Nanobody variants against a DsrE family protein

How can a binder cover exposed hydrophobic side chains when charged and polar groups lie right beside them? A largely helical site on this bacterial DsrE family protein poses that problem, since burying hydrocarbon is favorable but taking water away from a charge is costly. Nothing here is measured: all structures and binding effects are computational predictions.

Target sequence: MTKQVSDSIFIIWSSSDPEVAHNLALMYGHNAMSQNWWKRVRFIIWGPSAKLTAEDIDIQIKIKEMMASGVDVWACRACSENYDVSDELESLGINVLFVGKPVTEMLKSGWRQLTF

Starting nanobody: EVQLLESGGGEVQPGGSLRLSCAASGFTFSTYAMSWYRQAPGKQREWVSTISSKDFAVYAESVKGRFTISRDNAKNTLYLQMSSLRAEDTAVYYCAAIDPKTKLSSITSEKGYDYWGQGTLVTVKP

Here is the predicted structure of the unmutated complex.
């Protein structure tokens, strides 16, 4: 079984801790794209991080900055509906969808992955 | 009593520049995120730019590179420096304030904003 070097990474951000958001997930996601470390960066808001995004304007600003650098930002629809924040996330331009199958497909197709 | 008072609007030729100001009172300006919105005749009010209490700024794609948002917390004043103005920028420009941590909200949805000004008209001649 031969693995190819991937130019694509997806990042799962689940933590509700704002320090994880600011110092780990959002920092890496933005730098990964803006410093050309990867050709494709997908950032997936999956879990209580969906509620944190809708609660914290400073995080929303950083997400918009990251999107402007070229990062694809997704959020889990099931989580977003559970927290009643789908409208807020969609208004930011975040792609809200059911992420289980696409995540499985990215893992099987050789994308690299980090989780925070 | 909260007030947001915009000024600096006017008529300008295409390619010109204007600086908008928004004087704030009645709340702790330094802790709020501040935004500019605009409304062209017959259109919905649209988000232009937001600046955080920590001076991080983001812009709508249509104005990025031409507009600069800034704030002076000592003077409780928000600014929008507009340059390379186009006819499409003609609108009433509104200053708005949002508490960064008190409710489920979105900087790009007007529903989340706590305070609004009355607006200042910017007209860019065709």
């Amino acid at each position: 079984m031969t693995k190819q070097v991937s130019d694509s990474i997806f990042i799962i951000w689940s933590s509700s801790d704002p320090e994880v958001a600011h110092n780990l997930a959002l920092m890496y996601g933005h730098n990964a794209m803006s410093q050309n470390w990867w050709k494709r960066v997908r950032f997936i808001i999956w879990g209580p991080s969906a509620k944190l995004t809708a609660e914290d304007i400073d995080i929303q600003i950083k997400i918009k900055e990251m999107m402007a650098s070229g990062v694809d930002v997704w959020a889990c629809r099931a989580c977003s509906e559970n927290y009643d924040v789908s409208d807020e996330l969609e208004s930011l331009g975040i792609n809200v969808l059911f992420v289980g199958k696409p995540v499985t497909e990215m893992l099987k197709s050789g994308w690299r992955q980090l989780t925070f | 009593e909260v007030q947001l008072l915009e000024s600096g609007g006017g008529e300008v030729q295409p390619g010109g520049s204007l600086r908008l100001s928004c004087a704030a009172s009645g709340f702790t300006f330094s802790t709020y995120a501040m935004s500019w919105y605009r409304q062209a005749p017959g259109k919905q009010r649209e988000w232009v730019s937001t600046i955080s209490s920590k001076d991080f700024a983001v812009y709508a794609e249509s104005v990025k590179g031409r507009f600069t948002i800034s704030r002076d917390n000592a003077k409780n004043t928000l600014y929008l420096q507009m340059s390379s103005l186009r006819a499409e920028d003609t609108a009433v420009y509104y200053c708005a304030a949002i508490d960064p941590k008190t409710k489920l909200s979105s900087i790009t949805s007007e529903k989340g904003y706590d305070y609004w000004g009355q607006g200042t008209l910017v007209t860019v001649k065709p």

Numbering runs sequentially along each chain, without an antibody scheme. CDR1, CDR2 and CDR3 are the nanobody's binding loops, and each round changes the best design so far.

Is the Lys103Ser variant, changed in CDR3, predicted to bind more strongly? No, it appears to bind far more weakly. Lysine only grazes target Ala54 and Glu55, while serine hydrogen-bonds to target Glu88. These contacts do not explain the drop.

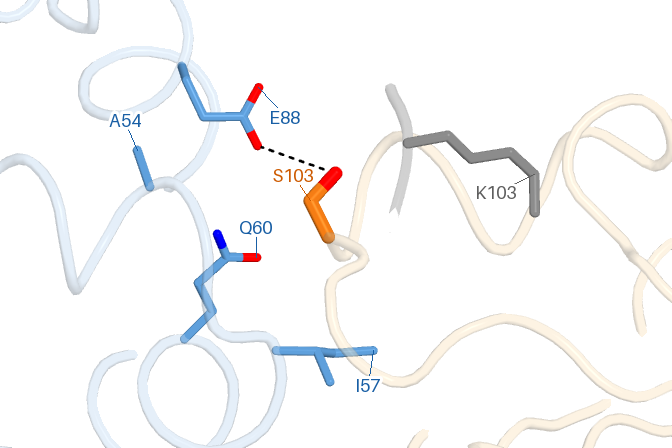
Lys103Ser near target Ala54 and Glu88, with the old binder overlaid on the new pose (old side chain gray, new one orange, target residues blue). The close-ups each come from a single predicted structure, whose polar contacts are dashed; a bond that most other predictions lack is treated as absent in the text.

Is Ser106Pro, in CDR3, an improvement on the best design so far? No, it is predicted to be a large step backward. Proline lies against target Glu88 and Leu92 but lacks serine's hydrogen bond to target Ser91, and binder Leu104 leaves target Val85. Those losses, or a stiffer backbone, may be costly in this version of the loop.

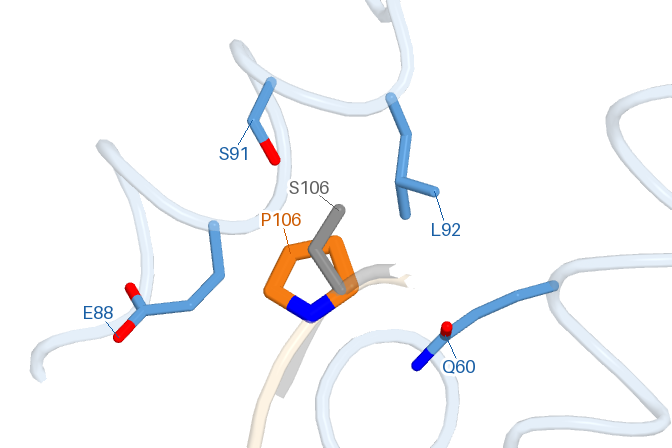
Ser106Pro beside target Glu88, Ser91 and Leu92.

Does Ile107Tyr, in CDR3, at least match the best design so far? No, the prediction falls far short. Isoleucine rests against target Ile57 while its backbone hydrogen-bonds to target Gln60. The variant cannot be placed reliably, so crowding by the larger ring is only a possibility.

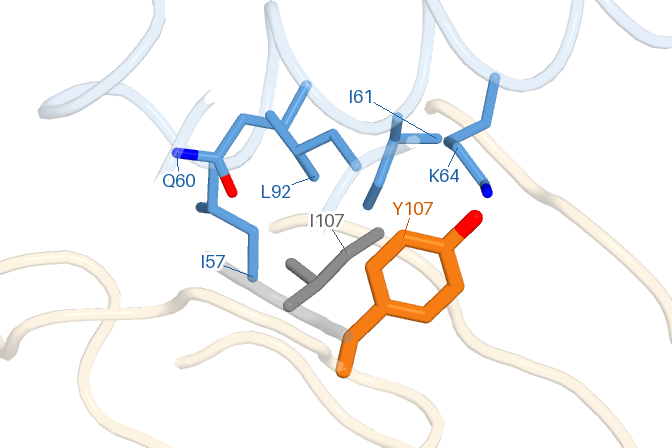
Ile107Tyr among target Ile57, Gln60, Ile61 and Leu92.

Do Phe56Trp in CDR2 and Thr108Tyr in CDR3 together push predicted affinity up or down? Down, by a wide margin. Phenylalanine skims target Ile61, and threonine hydrogen-bonds to the backbone of target Ser91. Both replacements add bulk, but their modelled positions are uncertain and neither can be blamed alone.

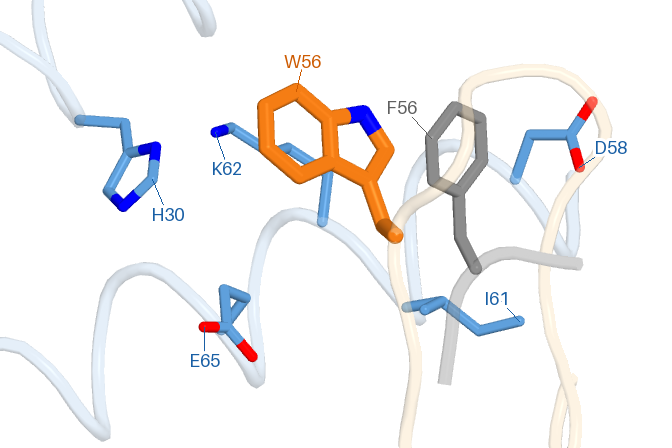
Phe56Trp near target Asp58, Ile61, Lys62 and Glu65.

Is modelled binding worse or better with Val58Arg in CDR2? Much worse. Valine nestles against target Ile61, Lys64 and Glu65, whereas the arginine variant has no dependable placement. A long, charged side chain probably fits poorly where a compact hydrophobic one sat.

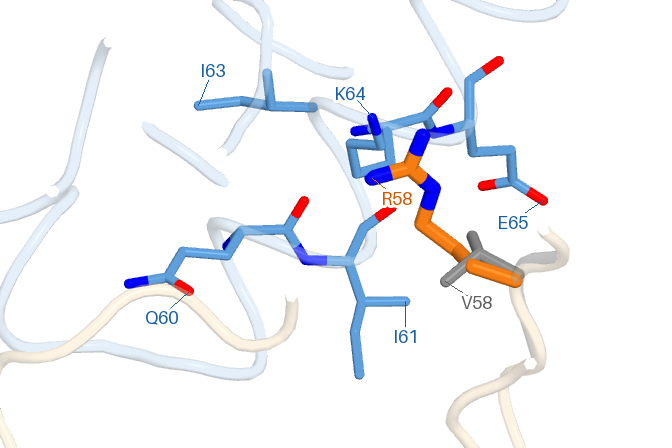
Val58Arg overlaid on the earlier design's pose, near target Ile61, Lys64 and Glu65.

Is Phe56Leu, in CDR2, expected to make binding tighter or looser? Tighter, and the change is kept. Where phenylalanine only brushes target Ile61, leucine settles against it and target Asp58, and binder Ser52 gains a hydrogen bond to that aspartate. The smaller side chain seems to let the loop seat more closely.

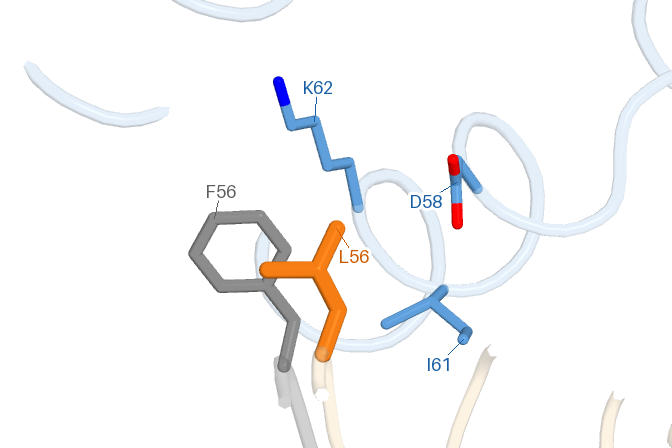
Phe56Leu beside target Asp58, Ile61 and Lys62.

Is the Leu104Lys variant, changed in CDR3, predicted to bind more strongly? No, it appears comparable, so leucine stays. Leucine touches target Ala54, Glu55 and Val85. Lysine lies along target Val85 and Glu88, forming a salt bridge with target Asp84 and a hydrogen bond to its backbone. However, binder Ser52, Lys54 and Leu56 all lose contact with target Asp58, which may cancel the gain.

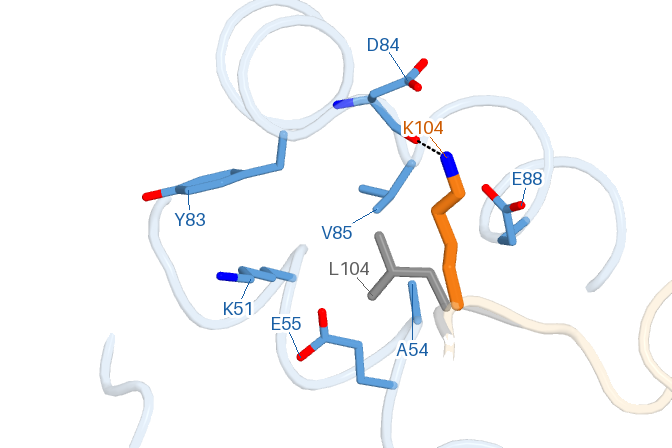
Leu104Lys near target Asp84, Val85 and Glu88.

Are Leu104Lys and Ser106Pro together an improvement? No, they are predicted to be on par and are not kept. Here lysine lies against target Glu55, and proline again trades the bond to target Ser91 for contact with Leu92. CDR2 releases target Asp58 as binder Leu56 gains target Lys62 and Glu65. Proline's earlier penalty seems to depend on its surroundings, which now differ at binder positions 56 and 104.

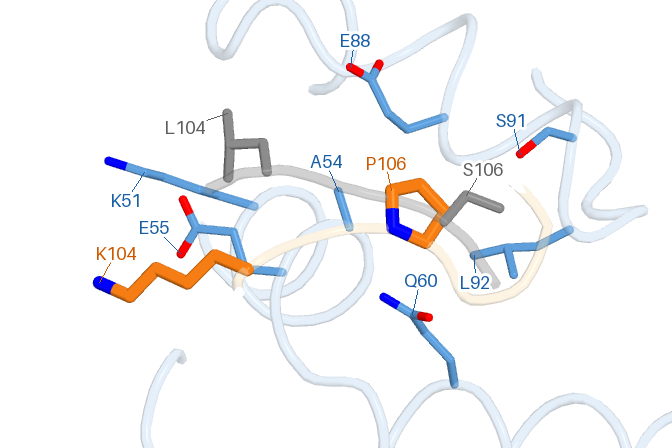
Leu104Lys and Ser106Pro near target Glu55, Glu88, Ser91 and Leu92.

Does Lys54Ser, in CDR2, clear the bar set by the best design so far? Yes, it is predicted to surpass it, and it joins Phe56Leu. A salt bridge to target Asp58 becomes a hydrogen bond, and binder Ala33 gains contact with target Ile57. Exposed salt bridges often contribute little, and a short hydroxyl side chain may serve this carboxylate without the cost of immobilizing a long lysine.

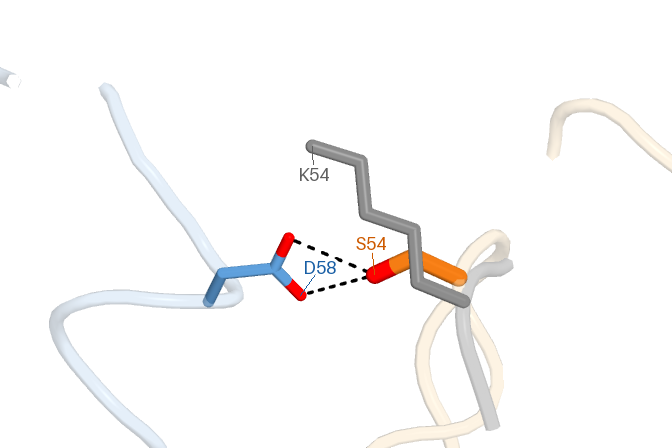
Lys54Ser beside target Asp58.

Does Ala33Tyr, in CDR1, move computed affinity up or down? Sharply down. Tyrosine keeps alanine's contact with target Ile57, reaches Ile61 and hydrogen-bonds to Asp58. Yet binder Ser52, Ser54 and Leu56 all lose that aspartate, suggesting that the ring displaces a better arrangement than it creates.

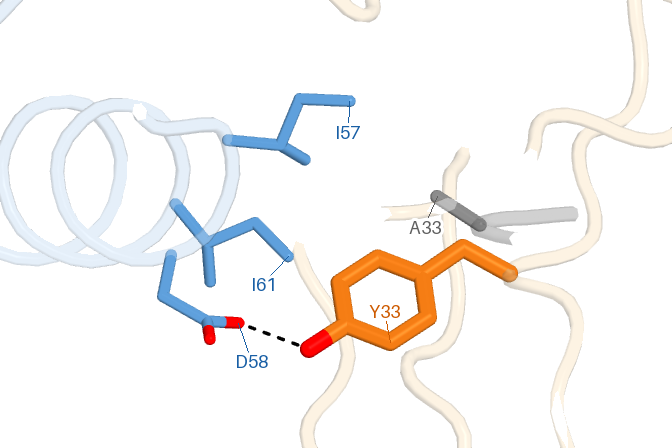
Ala33Tyr beside target Ile57, Asp58 and Ile61.

Is predicted binding worse or better with Thr108Leu in CDR3? Neither, so threonine stays. Its hydrogen bonding to the backbone of target Ser91 and Leu92 gives way to hydrophobic contact with Leu92, while binder framework residue Trp47 leaves target Lys64. The trade appears roughly even.

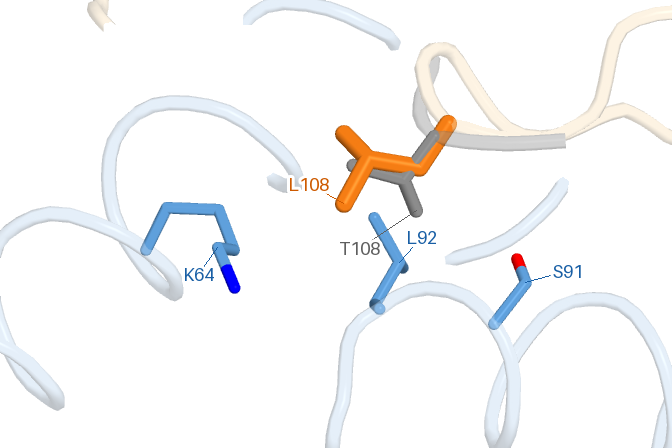
Thr108Leu near target Lys64, Ser91 and Leu92.

Is the Ser106Met variant expected to bind more tightly or more loosely? More loosely. Methionine spreads across target Ala54, Gln60, Glu88 and Leu92 but gives up the hydrogen bond to Ser91. Binder Leu104 also shifts from target Glu55 and Val85 to Glu88. The wider contact apparently fails to repay this rearrangement of CDR3.

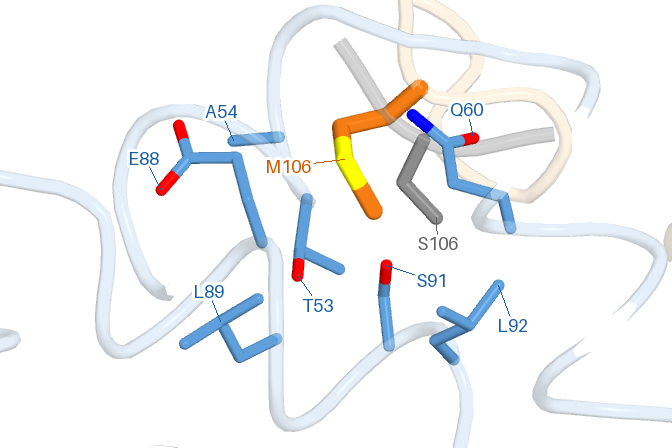
Ser106Met among target Ala54, Gln60, Glu88, Ser91 and Leu92.

Is Ser105Pro, in CDR3, predicted to strengthen binding? No, it appears comparable and is set aside. Proline has no backbone NH, and serine's main-chain hydrogen bond with target Ala54 disappears. The backbone bond to target Gln60 survives, and new ring contacts with target Glu55 and Ile57 may make up the difference.

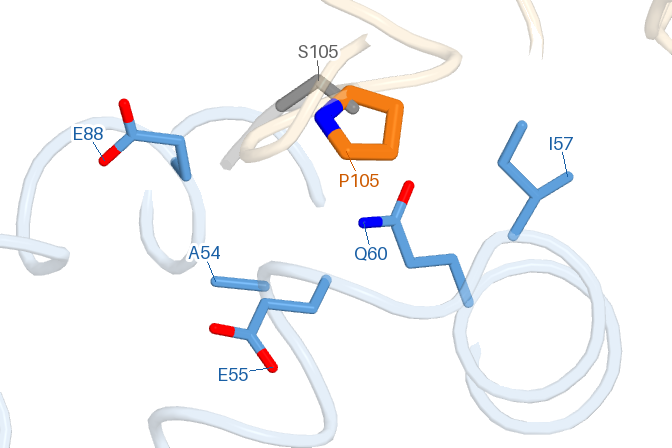
Ser105Pro near target Ala54, Glu55, Ile57 and Gln60.

Does Thr108Ser improve on the best design so far? No, it is predicted to be on par, and threonine remains. Serine still touches target Ser91 and Leu92, but hydrogen-bonds to target Lys64 instead of their backbone. As with leucine, threonine's particular bonds seem replaceable.

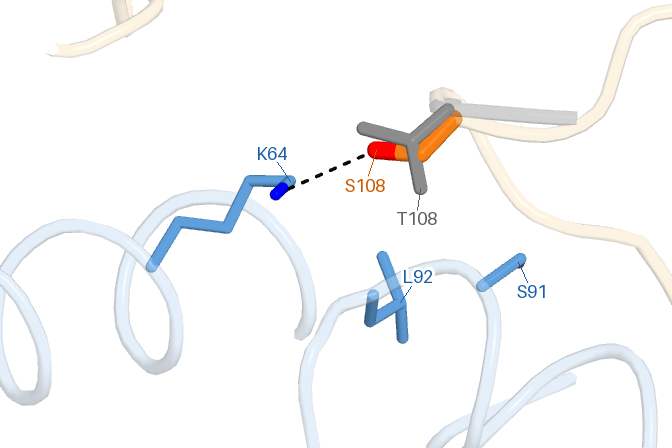
Thr108Ser near target Lys64, Ser91 and Leu92.

Is the Ile107Leu variant at least as good as the best design so far? No, its predicted binding falls short. Leucine retains isoleucine's contacts and also reaches target Ile61 and Leu92. Despite further gains nearby, binder Ala33 loses target Ile57, and binder Ser52 and Ser54 lose target Asp58. Different branching in CDR3 may shift how the other loops sit.

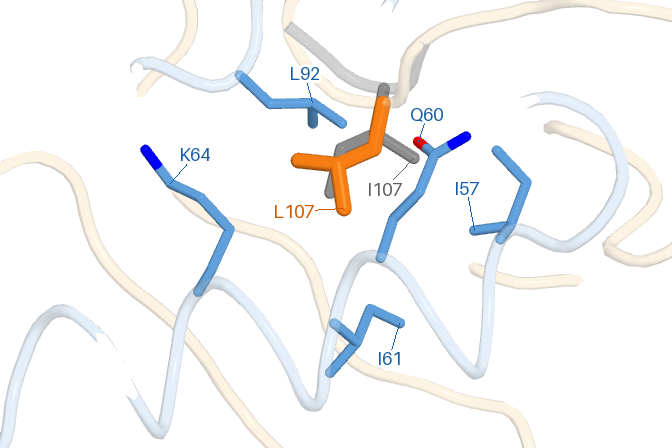
Ile107Leu among target Ile57, Gln60, Ile61 and Leu92.

Does Ser54Gly, in CDR2, push predicted affinity up or down? Down. Glycine has no hydroxyl to offer target Asp58 and makes no lasting contact. Binder Ser52 and Leu56 lose the aspartate too, which suggests that serine's advantage over lysine involves its hydrogen bond as well as its small size.

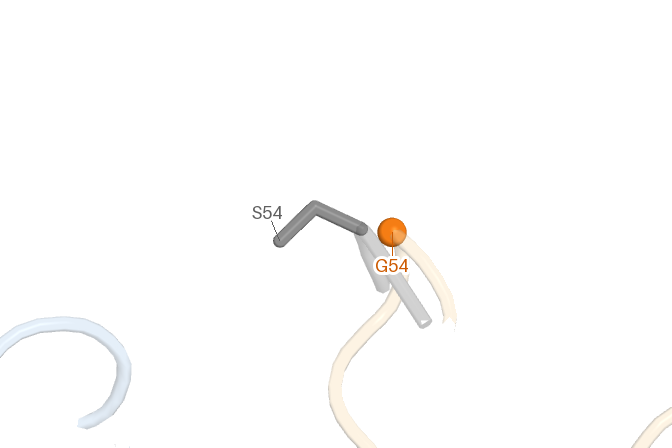
Ser54Gly, with the old binder overlaid on the new pose and no target residue near enough to draw.

Is modelled binding worse or better with Lys103Ser and Leu104Lys together in CDR3? Better, and both are kept. Binder residue 103 only grazes the target before and after. Lys104 exchanges leucine's contacts with target Ala54, Glu55 and Val85 for a salt bridge to Asp84, a hydrogen bond to its backbone and contact with Glu88. This time CDR2 holds on to target Asp58. On earlier designs, Lys103Ser alone is strongly unfavorable and Leu104Lys alone is neutral, so neither takes sole credit. Moving the positive charge along the loop may suit this acidic patch in the present setting.

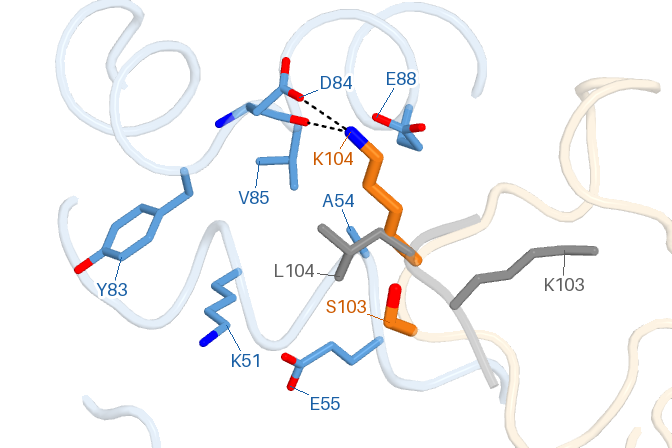
Lys103Ser and Leu104Lys near target Ala54, Glu55, Asp84 and Glu88.

The best design overall carries Lys54Ser, Phe56Leu, Lys103Ser and Leu104Lys. It is predicted to bind far better than the start, and its interface is modelled with confidence.

Final sequence: EVQLLESGGGEVQPGGSLRLSCAASGFTFSTYAMSWYRQAPGKQREWVSTISSSDLAVYAESVKGRFTISRDNAKNTLYLQMSSLRAEDTAVYYCAAIDPKTSKSSITSEKGYDYWGQGTLVTVKP

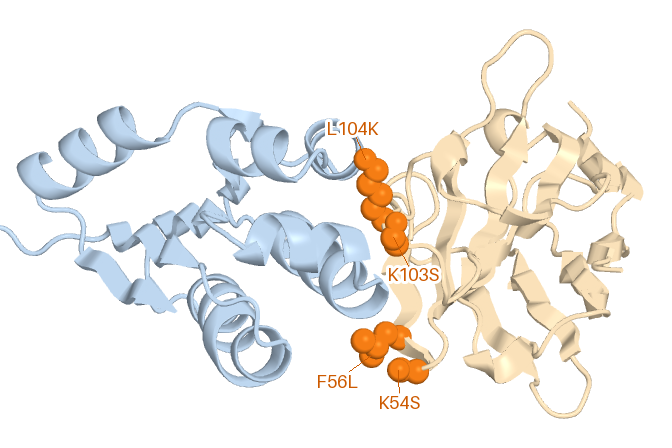
The whole final complex, with the target pale blue, the binder pale orange and the side chains that differ from the start as orange spheres.

What does this target want from a binder? The predictions favor compact hydrophobic side chains over target Ile57 and Ile61, supplied by binder Ala33, Leu56, Val58 and Ile107. Beside them, they favor short hydrogen-bond donors, binder Ser52 and Ser54, for target Asp58. In CDR3, the backbone at 105 and 107 engages target Gln60, Ser106 bonds to target Ser91, and Lys104, paired with Ser103, reaches target Asp84. From the framework, binder Trp47 meets target Lys64, and the binder's own Lys64 pairs with target Glu65.

The predictions tolerate proline at binder position 105 and leucine or serine at 108, while proline at 106 is risky and depends on context. They disfavor tyrosine at 33 or 107, leucine at 107, arginine at 58, methionine at 106, glycine at 54, and Trp56 combined with Tyr108. In these models, extra contacts bring no net gain when they come at the expense of CDR2's hold on target Asp58.